# Mutants of a helical minibinder against a Rhodobacterales START domain-containing protein

The binder covered a surface of helices and adjoining loops on a START domain-containing protein from Rhodobacterales, where hydrophobic side chains lay among charged and polar ones.

Target sequence: MPKEPKAVGDILKDKKMTAAYMDYCKRRFCLNEFMFTQNKGNAESLWTRYMDQKKGKEPVNITSKTYKAAKELADQNNFADGGWKKIIETGKKEVISMLNKDVMGFTGSDEYKKYVAENGMGDPKKAAKLLGITDVKKLKEVMVNIAVDDKKTGEKLWKELMKKEKIIEDYKAISSSLKKASLV

The starting minibinder had 66 residues, arranged as two helices joined by a loop.

Starting sequence: SQKELNEIRIKIAEAKIEAYTKELEFAKELQAGASGGSSSERNQKAIDSAKQLIAEKKQQIKELKQ

Computed backbone of the complex, before any changes:
């Protein structure tokens, strides 16, 4: 499992972390920004989709200077101009810089905590079978919440959930079984 | 036991409020620097969403304290 990211570039090194980051961006209404930075399309397609603040399908947060430079060429219908390469590079750099300021927001989010729990967790289907829990999805949800808290709190939450589910088992035996299933 | 579980849930909800507050402040920074148009509207949606998430967690804490 990769280290905690400090920048978008760190996130991009892991496909599963990137997927969690995209979920975070979608909830934050900034998925367009991330997708813009990753899109390798030509000037016309990038203008039409992401940079045109009036008619764009998925307009992104770029500076006024970058927008005006792009708009000047786009208003002339001039997508062949060599200046587009620098305009697009500058716009992507601006957006990445903006997204980097929010990476601590991502690492504190449920999306990142779910990623950490899922990639550091054992087999939740095997654990559900051992515990007599039929709802594997709910078990994963409980385990994600336990994993993002301290160990003592997590163990207490687990014990109370077993009691609430009317599973009357020795906590010590349950904890040992979960350890064997690589859930902790 | 139920009281202890609720205290843990309150602590978790408080941590989520702190995280959403950072998301709110970042969204406000984007809105202040926006070039206008539909990006400004989307930044406002991000502000409103963060505010709603904070309010939901505050209500959850209120209910857990009852």
């Amino acid at each position: 499992m990769p280290k905690e990211p400090k920048a978008v570039g760190d996130i991009l090194k892991d496909k599963k972390m990137t997927a969690a980051y995209m979920d975070y961006c979608k909830r934050r209404f900034c998925l367009n920004e991330f997708m813009f930075t990753q899109n390798k399309g030509n000037a016309e397609s990038l203008w039409t989709r992401y940079m045109d603040q009036k008619k764009g399908k998925e307009p992104v947060n770029i500076t006024s200077k970058t927008y005006k430079a792009a708009k000047e060429l786009a208003d002339q219908n001039n997508f062949a101009d060599g200046g587009w390469k620098k305009i697009i590079e500058t716009g992507k750099k601006e957006v990445i810089s903006m997204l980097n300021k929010d990476v601590m927001g991502f690492t504190g989010s449920d999306e990142y905590k779910k990623y950490v729990a899922e990639n550091g967790m054992g087999d939740p289907k095997k654990a559900a079978k051992l515990l007599g829990i039929t709802d594997v999805k709910k078990l994963k949800e409980v385990m994600v919440n336990i994993a993002v808290d301290d160990k003592k709190t997590g163990e207490k939450l687990w014990k109370e959930l077993m009691k609430k589910e009317k599973i009357i088992e020795d906590y010590k035996a349950i904890s040992s079984s979960l350890k064997k299933a690589s859930l902790v | 036991s139920q009281k202890e579980l609720n205290e843990i849930r309150i602590k978790i909800a408080e941590a989520k409020i702190e995280a959403y507050t950072k998301e709110l402040e970042f969204a406000k920074e984007l809105q202040a620097g926006a070039s206008g148009g539909s990006s400004s509207e989307r930044n406002q949606k991000a502000i409103d969403s963060a505010k709603q998430l904070i309010a939901e967690k505050k209500q959850q804490i209120k209910e857990l304290k009852q």

All structures and effects described here were computed by modelling the complex, and none was measured. Each mutant was made from, and compared with, the working design, the highest-ranked sequence up to that point. Residues belong to the binder unless assigned to the target.

## 1. S38K/R42K

S38K/R42K ranked higher and became the working design. In helix 2, K38 kept the serine's contact with target P59, added packing against target K54 and hydrogen-bonded to the target backbone at Q53 and G56. K42 preserved the salt bridge to target E33, losing a hydrogen bond to target P59 but reaching target N32. The binder also shifted, and neither mutation could be credited alone.

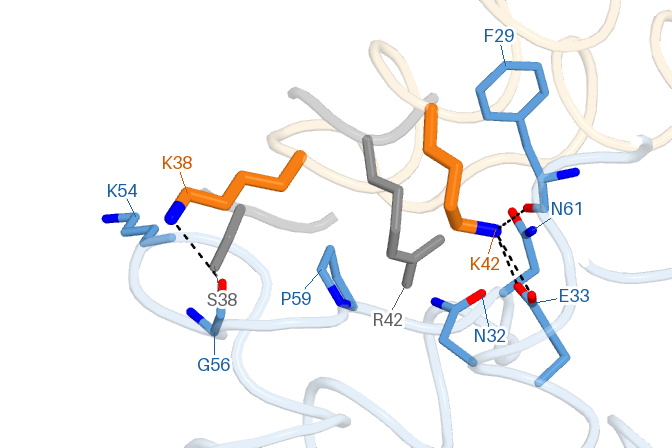
S38K/R42K near target F29, E33, K54 and P59, with old side chains gray, new ones orange and target residues blue. Throughout, dashed lines are the polar contacts of just the one model drawn; some don't hold up in repeat predictions, and the text doesn't count them.

## 2. K11S/A19L/K51E

K11S/A19L/K51E was predicted to boost binding and was carried forward. In helix 1, A19 had only grazed target G108, whereas leucine packed against it as the binder repositioned. Positions 11 and 51 made no lasting target contact before or after. Leucine may have filled space over the glycine, although its effect was not isolated.

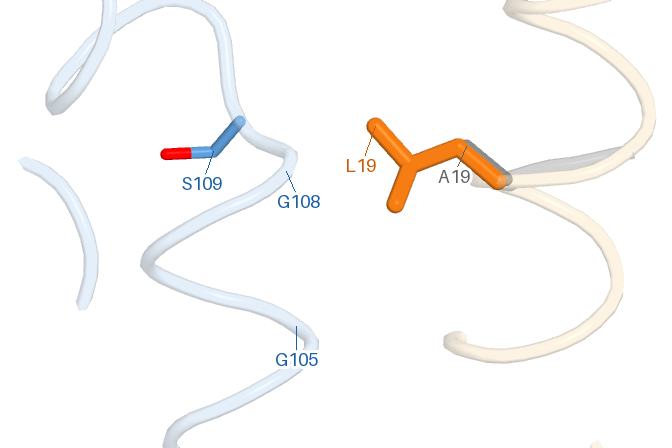
A19L near target G105, G108 and S109, with the old binder superposed on the new pose.

## 3. S35R/K38I

With S35R/K38I, predicted affinity was far lower. Loop residue S35 had hydrogen-bonded to the backbone of target I62 and touched target Y67, while K38 had lain along target Q53, K54, K55 and P59. The mutant could not be placed reliably, leaving its contacts unknown.

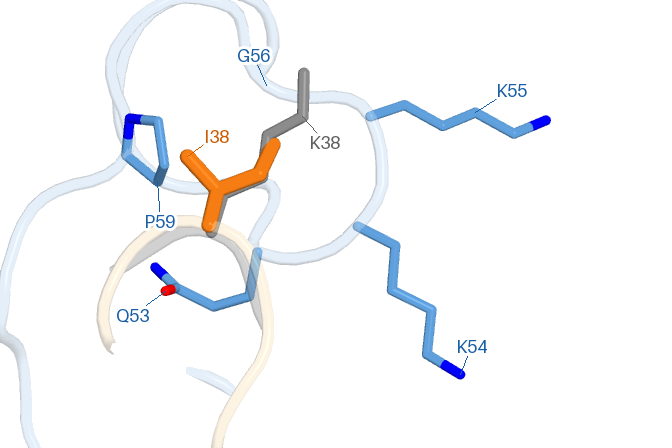
K38I beside target Q53, K54 and P59.

## 4. K42E

K42E greatly weakened the modelled interaction, and no dependable arrangement emerged. Lysine had packed against target F29 and N32 and paired with target E33. Glutamate would remove that salt bridge and probably repel the acidic partner.

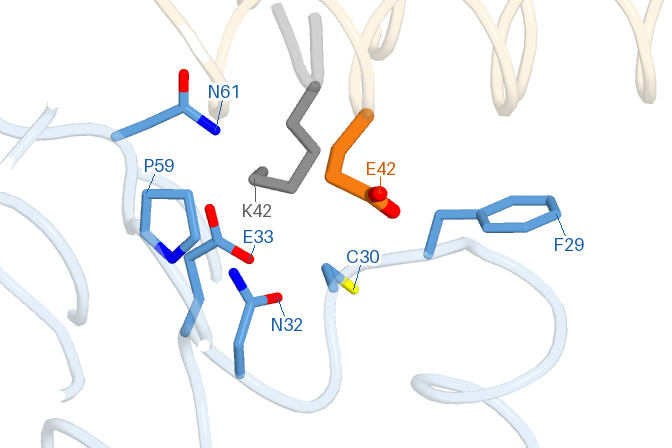
K42E near target F29, N32 and E33.

## 5. G36H

G36H ranked lower. The loop glycine had scarcely reached target Q53. Histidine packed against target Q53 and Y67, but neighbouring S35 lost its hydrogen bond to target I62, suggesting that the added bulk disturbed the loop.

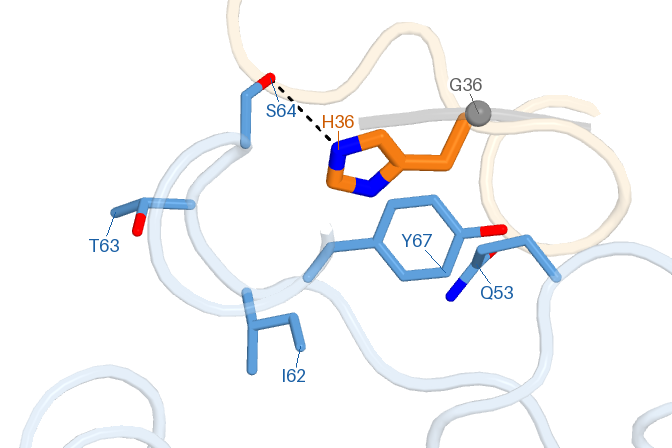
G36H beside target Q53, I62 and Y67.

## 6. A46Y

The modelled interface deteriorated sharply with A46Y. Alanine in helix 2 had sat against target F29, probably leaving too little room for an aromatic ring, though the mutant's placement was too uncertain to show this.

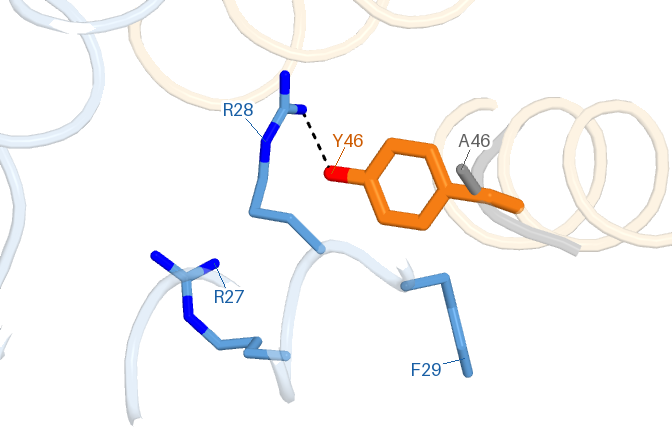
A46Y near target R27, R28 and F29.

## 7. A46S

A46S was predicted to diminish binding. Serine retained the contact with target F29 and added a hydrogen bond to the backbone of target R28. That bond may not have repaid the cost of stripping water from a hydroxyl beside the ring.

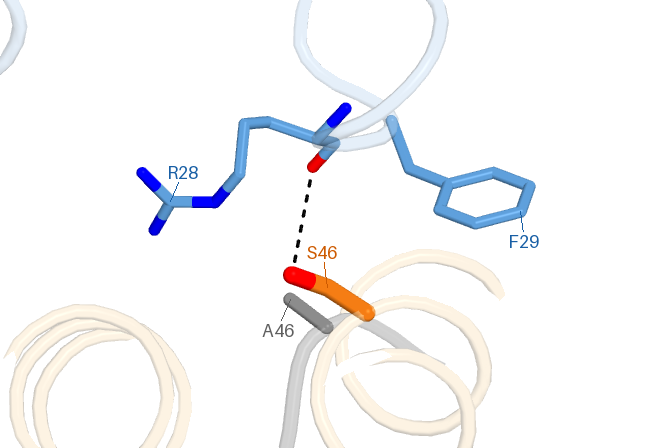
A46S beside target R28 and F29.

## 8. S11D/F26M/K45R

Predicted affinity was lower for S11D/F26M/K45R. Position 11 stayed clear of the target, M26 met target M98 and D102 as phenylalanine had, and R45 remained against target F29. L30 and S35 gained packing, but E23 lost a backbone hydrogen bond to target R28. These contacts did not single out a cause.

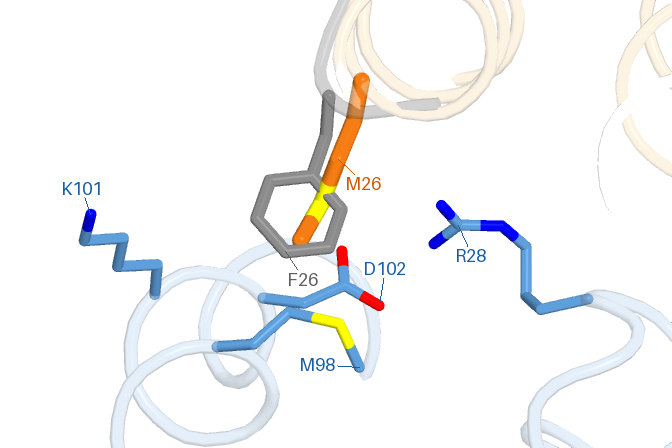
F26M near target R28, M98 and D102.

## 9. K38H

K38H ranked far lower. Histidine still touched target K54 and P59, but lost packing against target Q53 and K55 and bonded to the target backbone at K54 instead of G56. The binder moved, and S39 lost its backbone hydrogen bond to target Q53. Lysine's length and flexibility apparently suited this target loop better.

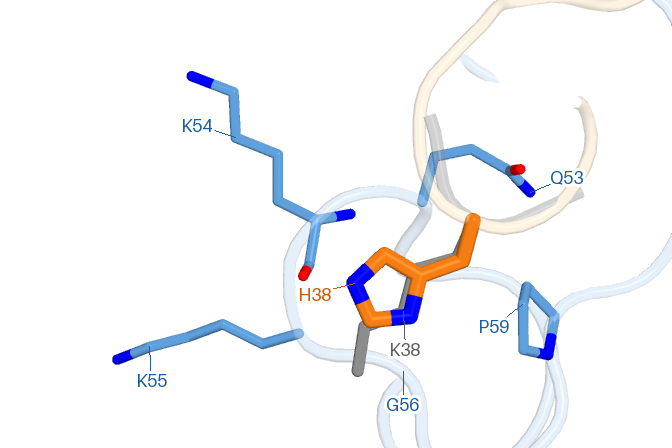
K38H beside target Q53, K54, G56 and P59.

## 10. L5V/K42N/K45M

For L5V/K42N/K45M, the modelled interaction became much weaker, with no credible placement. L5 had lain outside the interface, whereas K42 and K45 had rested against target F29. Short, neutral N42 could not replace the salt bridge to target E33, one plausible contributor.

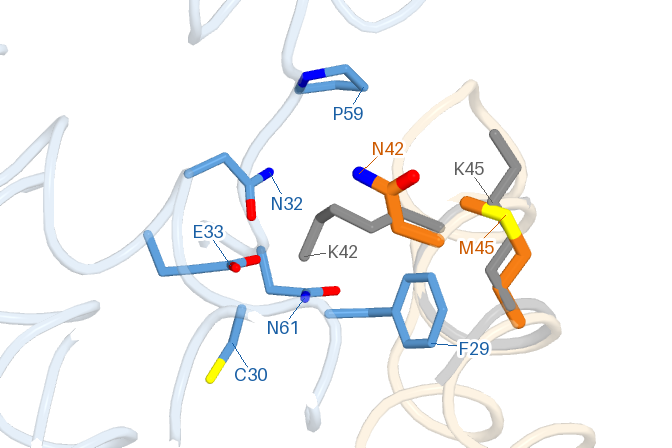
K42N/K45M near target F29, N32 and E33.

## 11. R9Y/K42R

R9Y/K42R was predicted to diminish binding greatly. Y9 reached target K151 from a previously unengaged position. R42 kept the salt bridge to target E33 and added a hydrogen bond to the backbone of target P59, while K38 lost packing against target Q53. The contacts did not explain so large a decline.

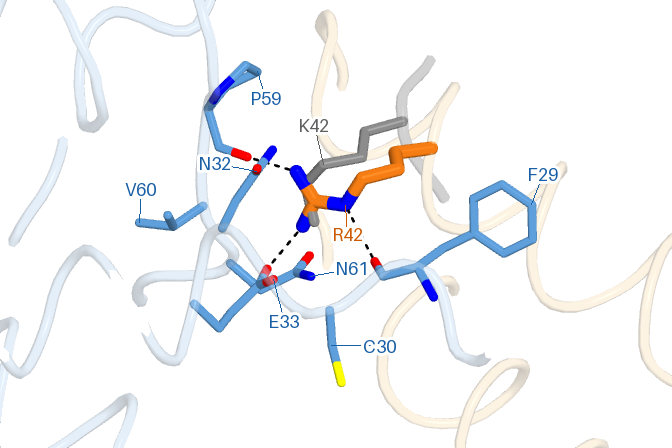
K42R beside target F29, E33 and P59.

## 12. S35G/K38E/A46I

S35G/K38E/A46I ranked far lower and could not be positioned with confidence. It removed the side chain touching target Y67, reversed the charge beside target K54 and K55, and put a branched residue where alanine had met target F29. Any of these could have contributed.

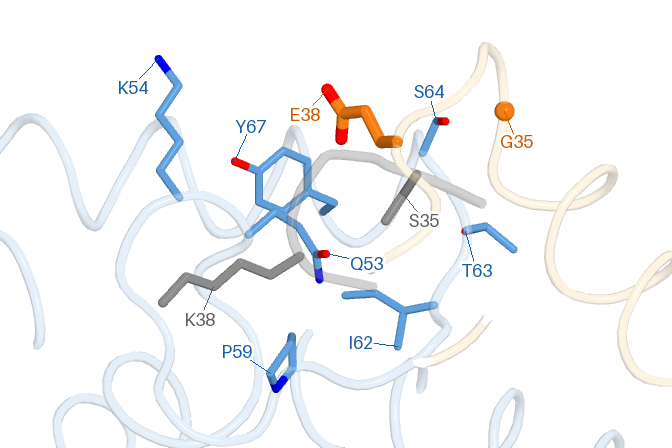
S35G/K38E near target Q53, K54 and Y67, with the mutant superposed on the earlier design's pose.

## 13. S35V

The modelled interface improved greatly with S35V, which became the working design. Valine gave up the hydrogen bond to target I62 but packed against target Q53 and S64 as well as Y67. L30 reached target N61, S39 bonded to the backbone of target V60, and K38 altered its hydrogen bonding to target Q53. A compact nonpolar group seemingly seated the loop and its neighbours better.

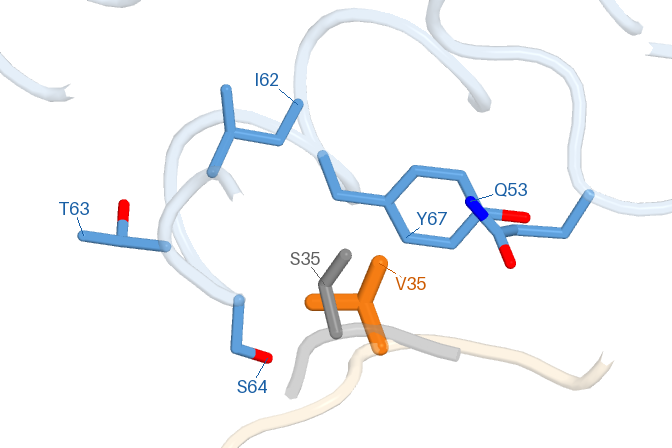
S35V beside target Q53, S64 and Y67.

## 14. I8Q/V35Q/K42T

I8Q/V35Q/K42T had much lower predicted affinity. Q8 gained a hydrogen bond to target N145, and I12 reached target D149. However, Q35 retained only target S64, T42 retained only target F29, and S39 lost hydrogen bonds to target Q53 and V60. The gains along helix 1 apparently could not offset these losses.

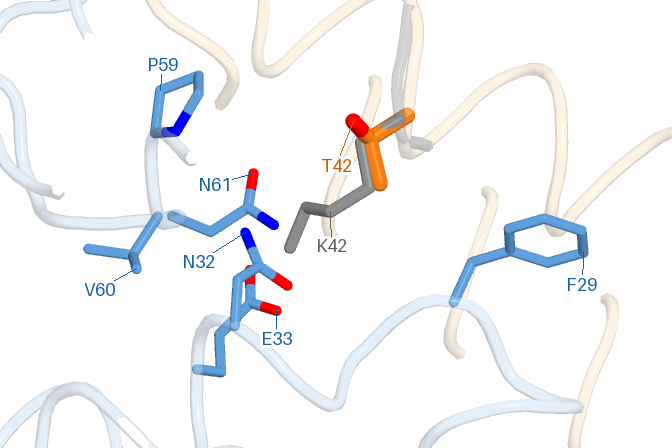
K42T near target F29, N32, E33 and P59.

## 15. V35L/K42R

The modelled interaction weakened with V35L/K42R. Leucine kept valine's partners, and arginine still paired with target E33 but exchanged packing against target N32 and P59 for hydrogen bonds to the target backbone. Gains elsewhere included a salt bridge from E29 to target K101, while L30 lost target N61 and K38 lost target Q53. Neither mutation's share could be separated.

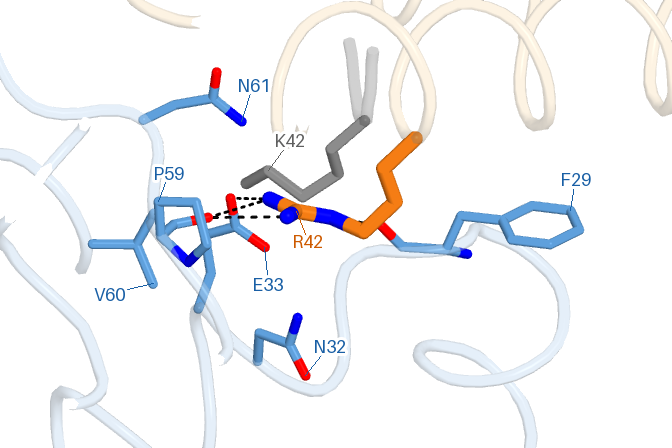
K42R beside target F29, N32, E33 and P59.

## 16. Q2E/V35G/K38S

Q2E/V35G/K38S ranked far lower and yielded no trustworthy complex. Q2 had made no persistent target contact, so the likelier cause was trimming V35 and K38, which together had covered target Q53, P59, S64 and Y67.

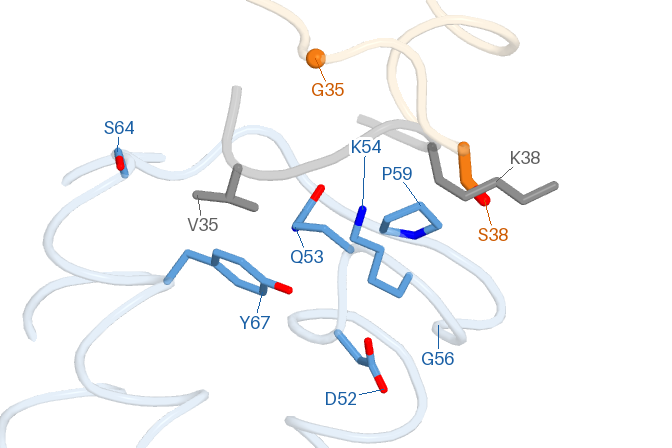
V35G/K38S near target Q53, P59, S64 and Y67.

## 17. L5P/Y20Q/F26A

Predicted affinity fell steeply with L5P/Y20Q/F26A, and the binder's position was unresolved. F26 had covered target M98 and D102, Y20 had only brushed target R27, and L5 had no steady partner. Loss of the F26 ring and disruption of helix 1 by proline were both possible causes.

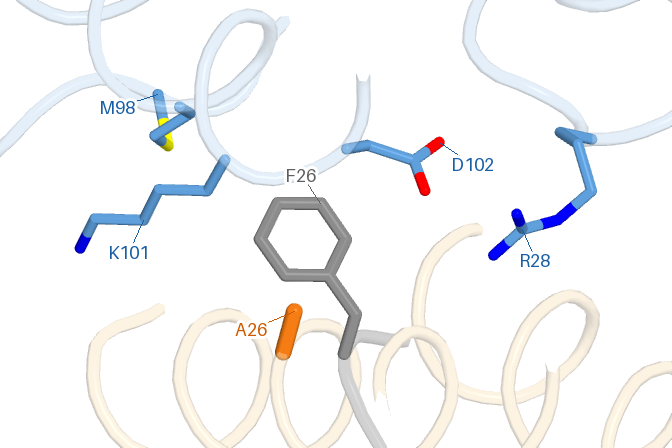
F26A beside target M98, K101 and D102.

## 18. E23R/F26I

With E23R/F26I, the modelled interface deteriorated severely, leaving no reliable geometry. E23 had formed salt bridges with target R27 and R28, which would probably repel arginine. Isoleucine may also have covered target M98 and D102 less well than phenylalanine.

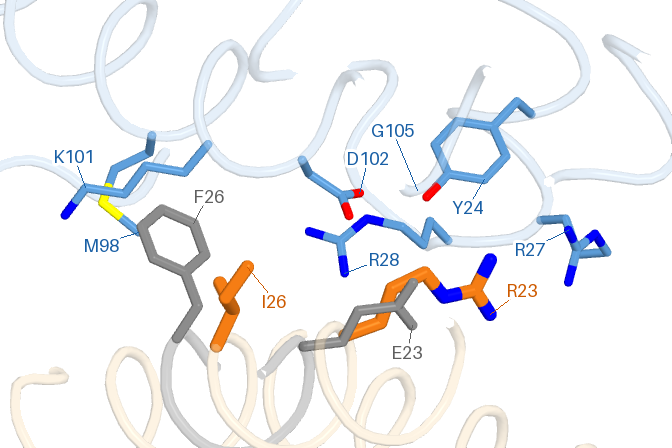
E23R/F26I near target R27, R28, M98 and D102.

## The final design and the target's preferences

Mutant 13 was the best overall and ranked far above the start, carrying K11S/A19L/S35V/S38K/R42K/K51E.

Final sequence: SQKELNEIRISIAEAKIELYTKELEFAKELQAGAVGGKSSEKNQKAIDSAEQLIAEKKQQIKELKQ

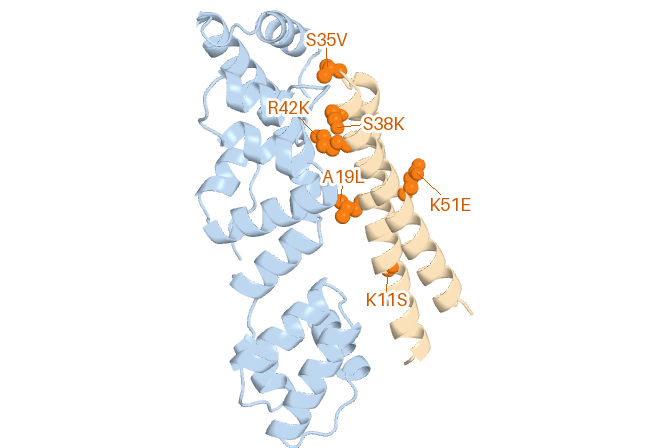
The final complex, with the target pale blue, the binder pale orange and side chains that differ from the start as orange spheres.

The predictions favored a compact nonpolar valine at position 35 against target Q53, S64 and Y67, followed by glycine at 36. In helix 2, they favored a long, flexible lysine at 38 along target Q53 and P59, and lysine at 42 beside target E33, although arginine there was never compared in isolation. Small, nonpolar A46 suited target F29, flanked by K45 and S49. S39 and N43 supplied hydrogen bonds but were not varied.

In helix 1, the preferred design matched charges, with K16 facing target D110 and E23 facing target R27 and R28. It placed hydrophobic L19 over target G108, and F26 and L30 over target M98. These assignments rested on contacts and combined mutations, so they were less certain.

The predictions argued most directly against an acid at 42, histidine at 36 or 38, and a large ring or a hydroxyl at 46. Added contacts often failed to help when existing ones around the binder's loop were lost.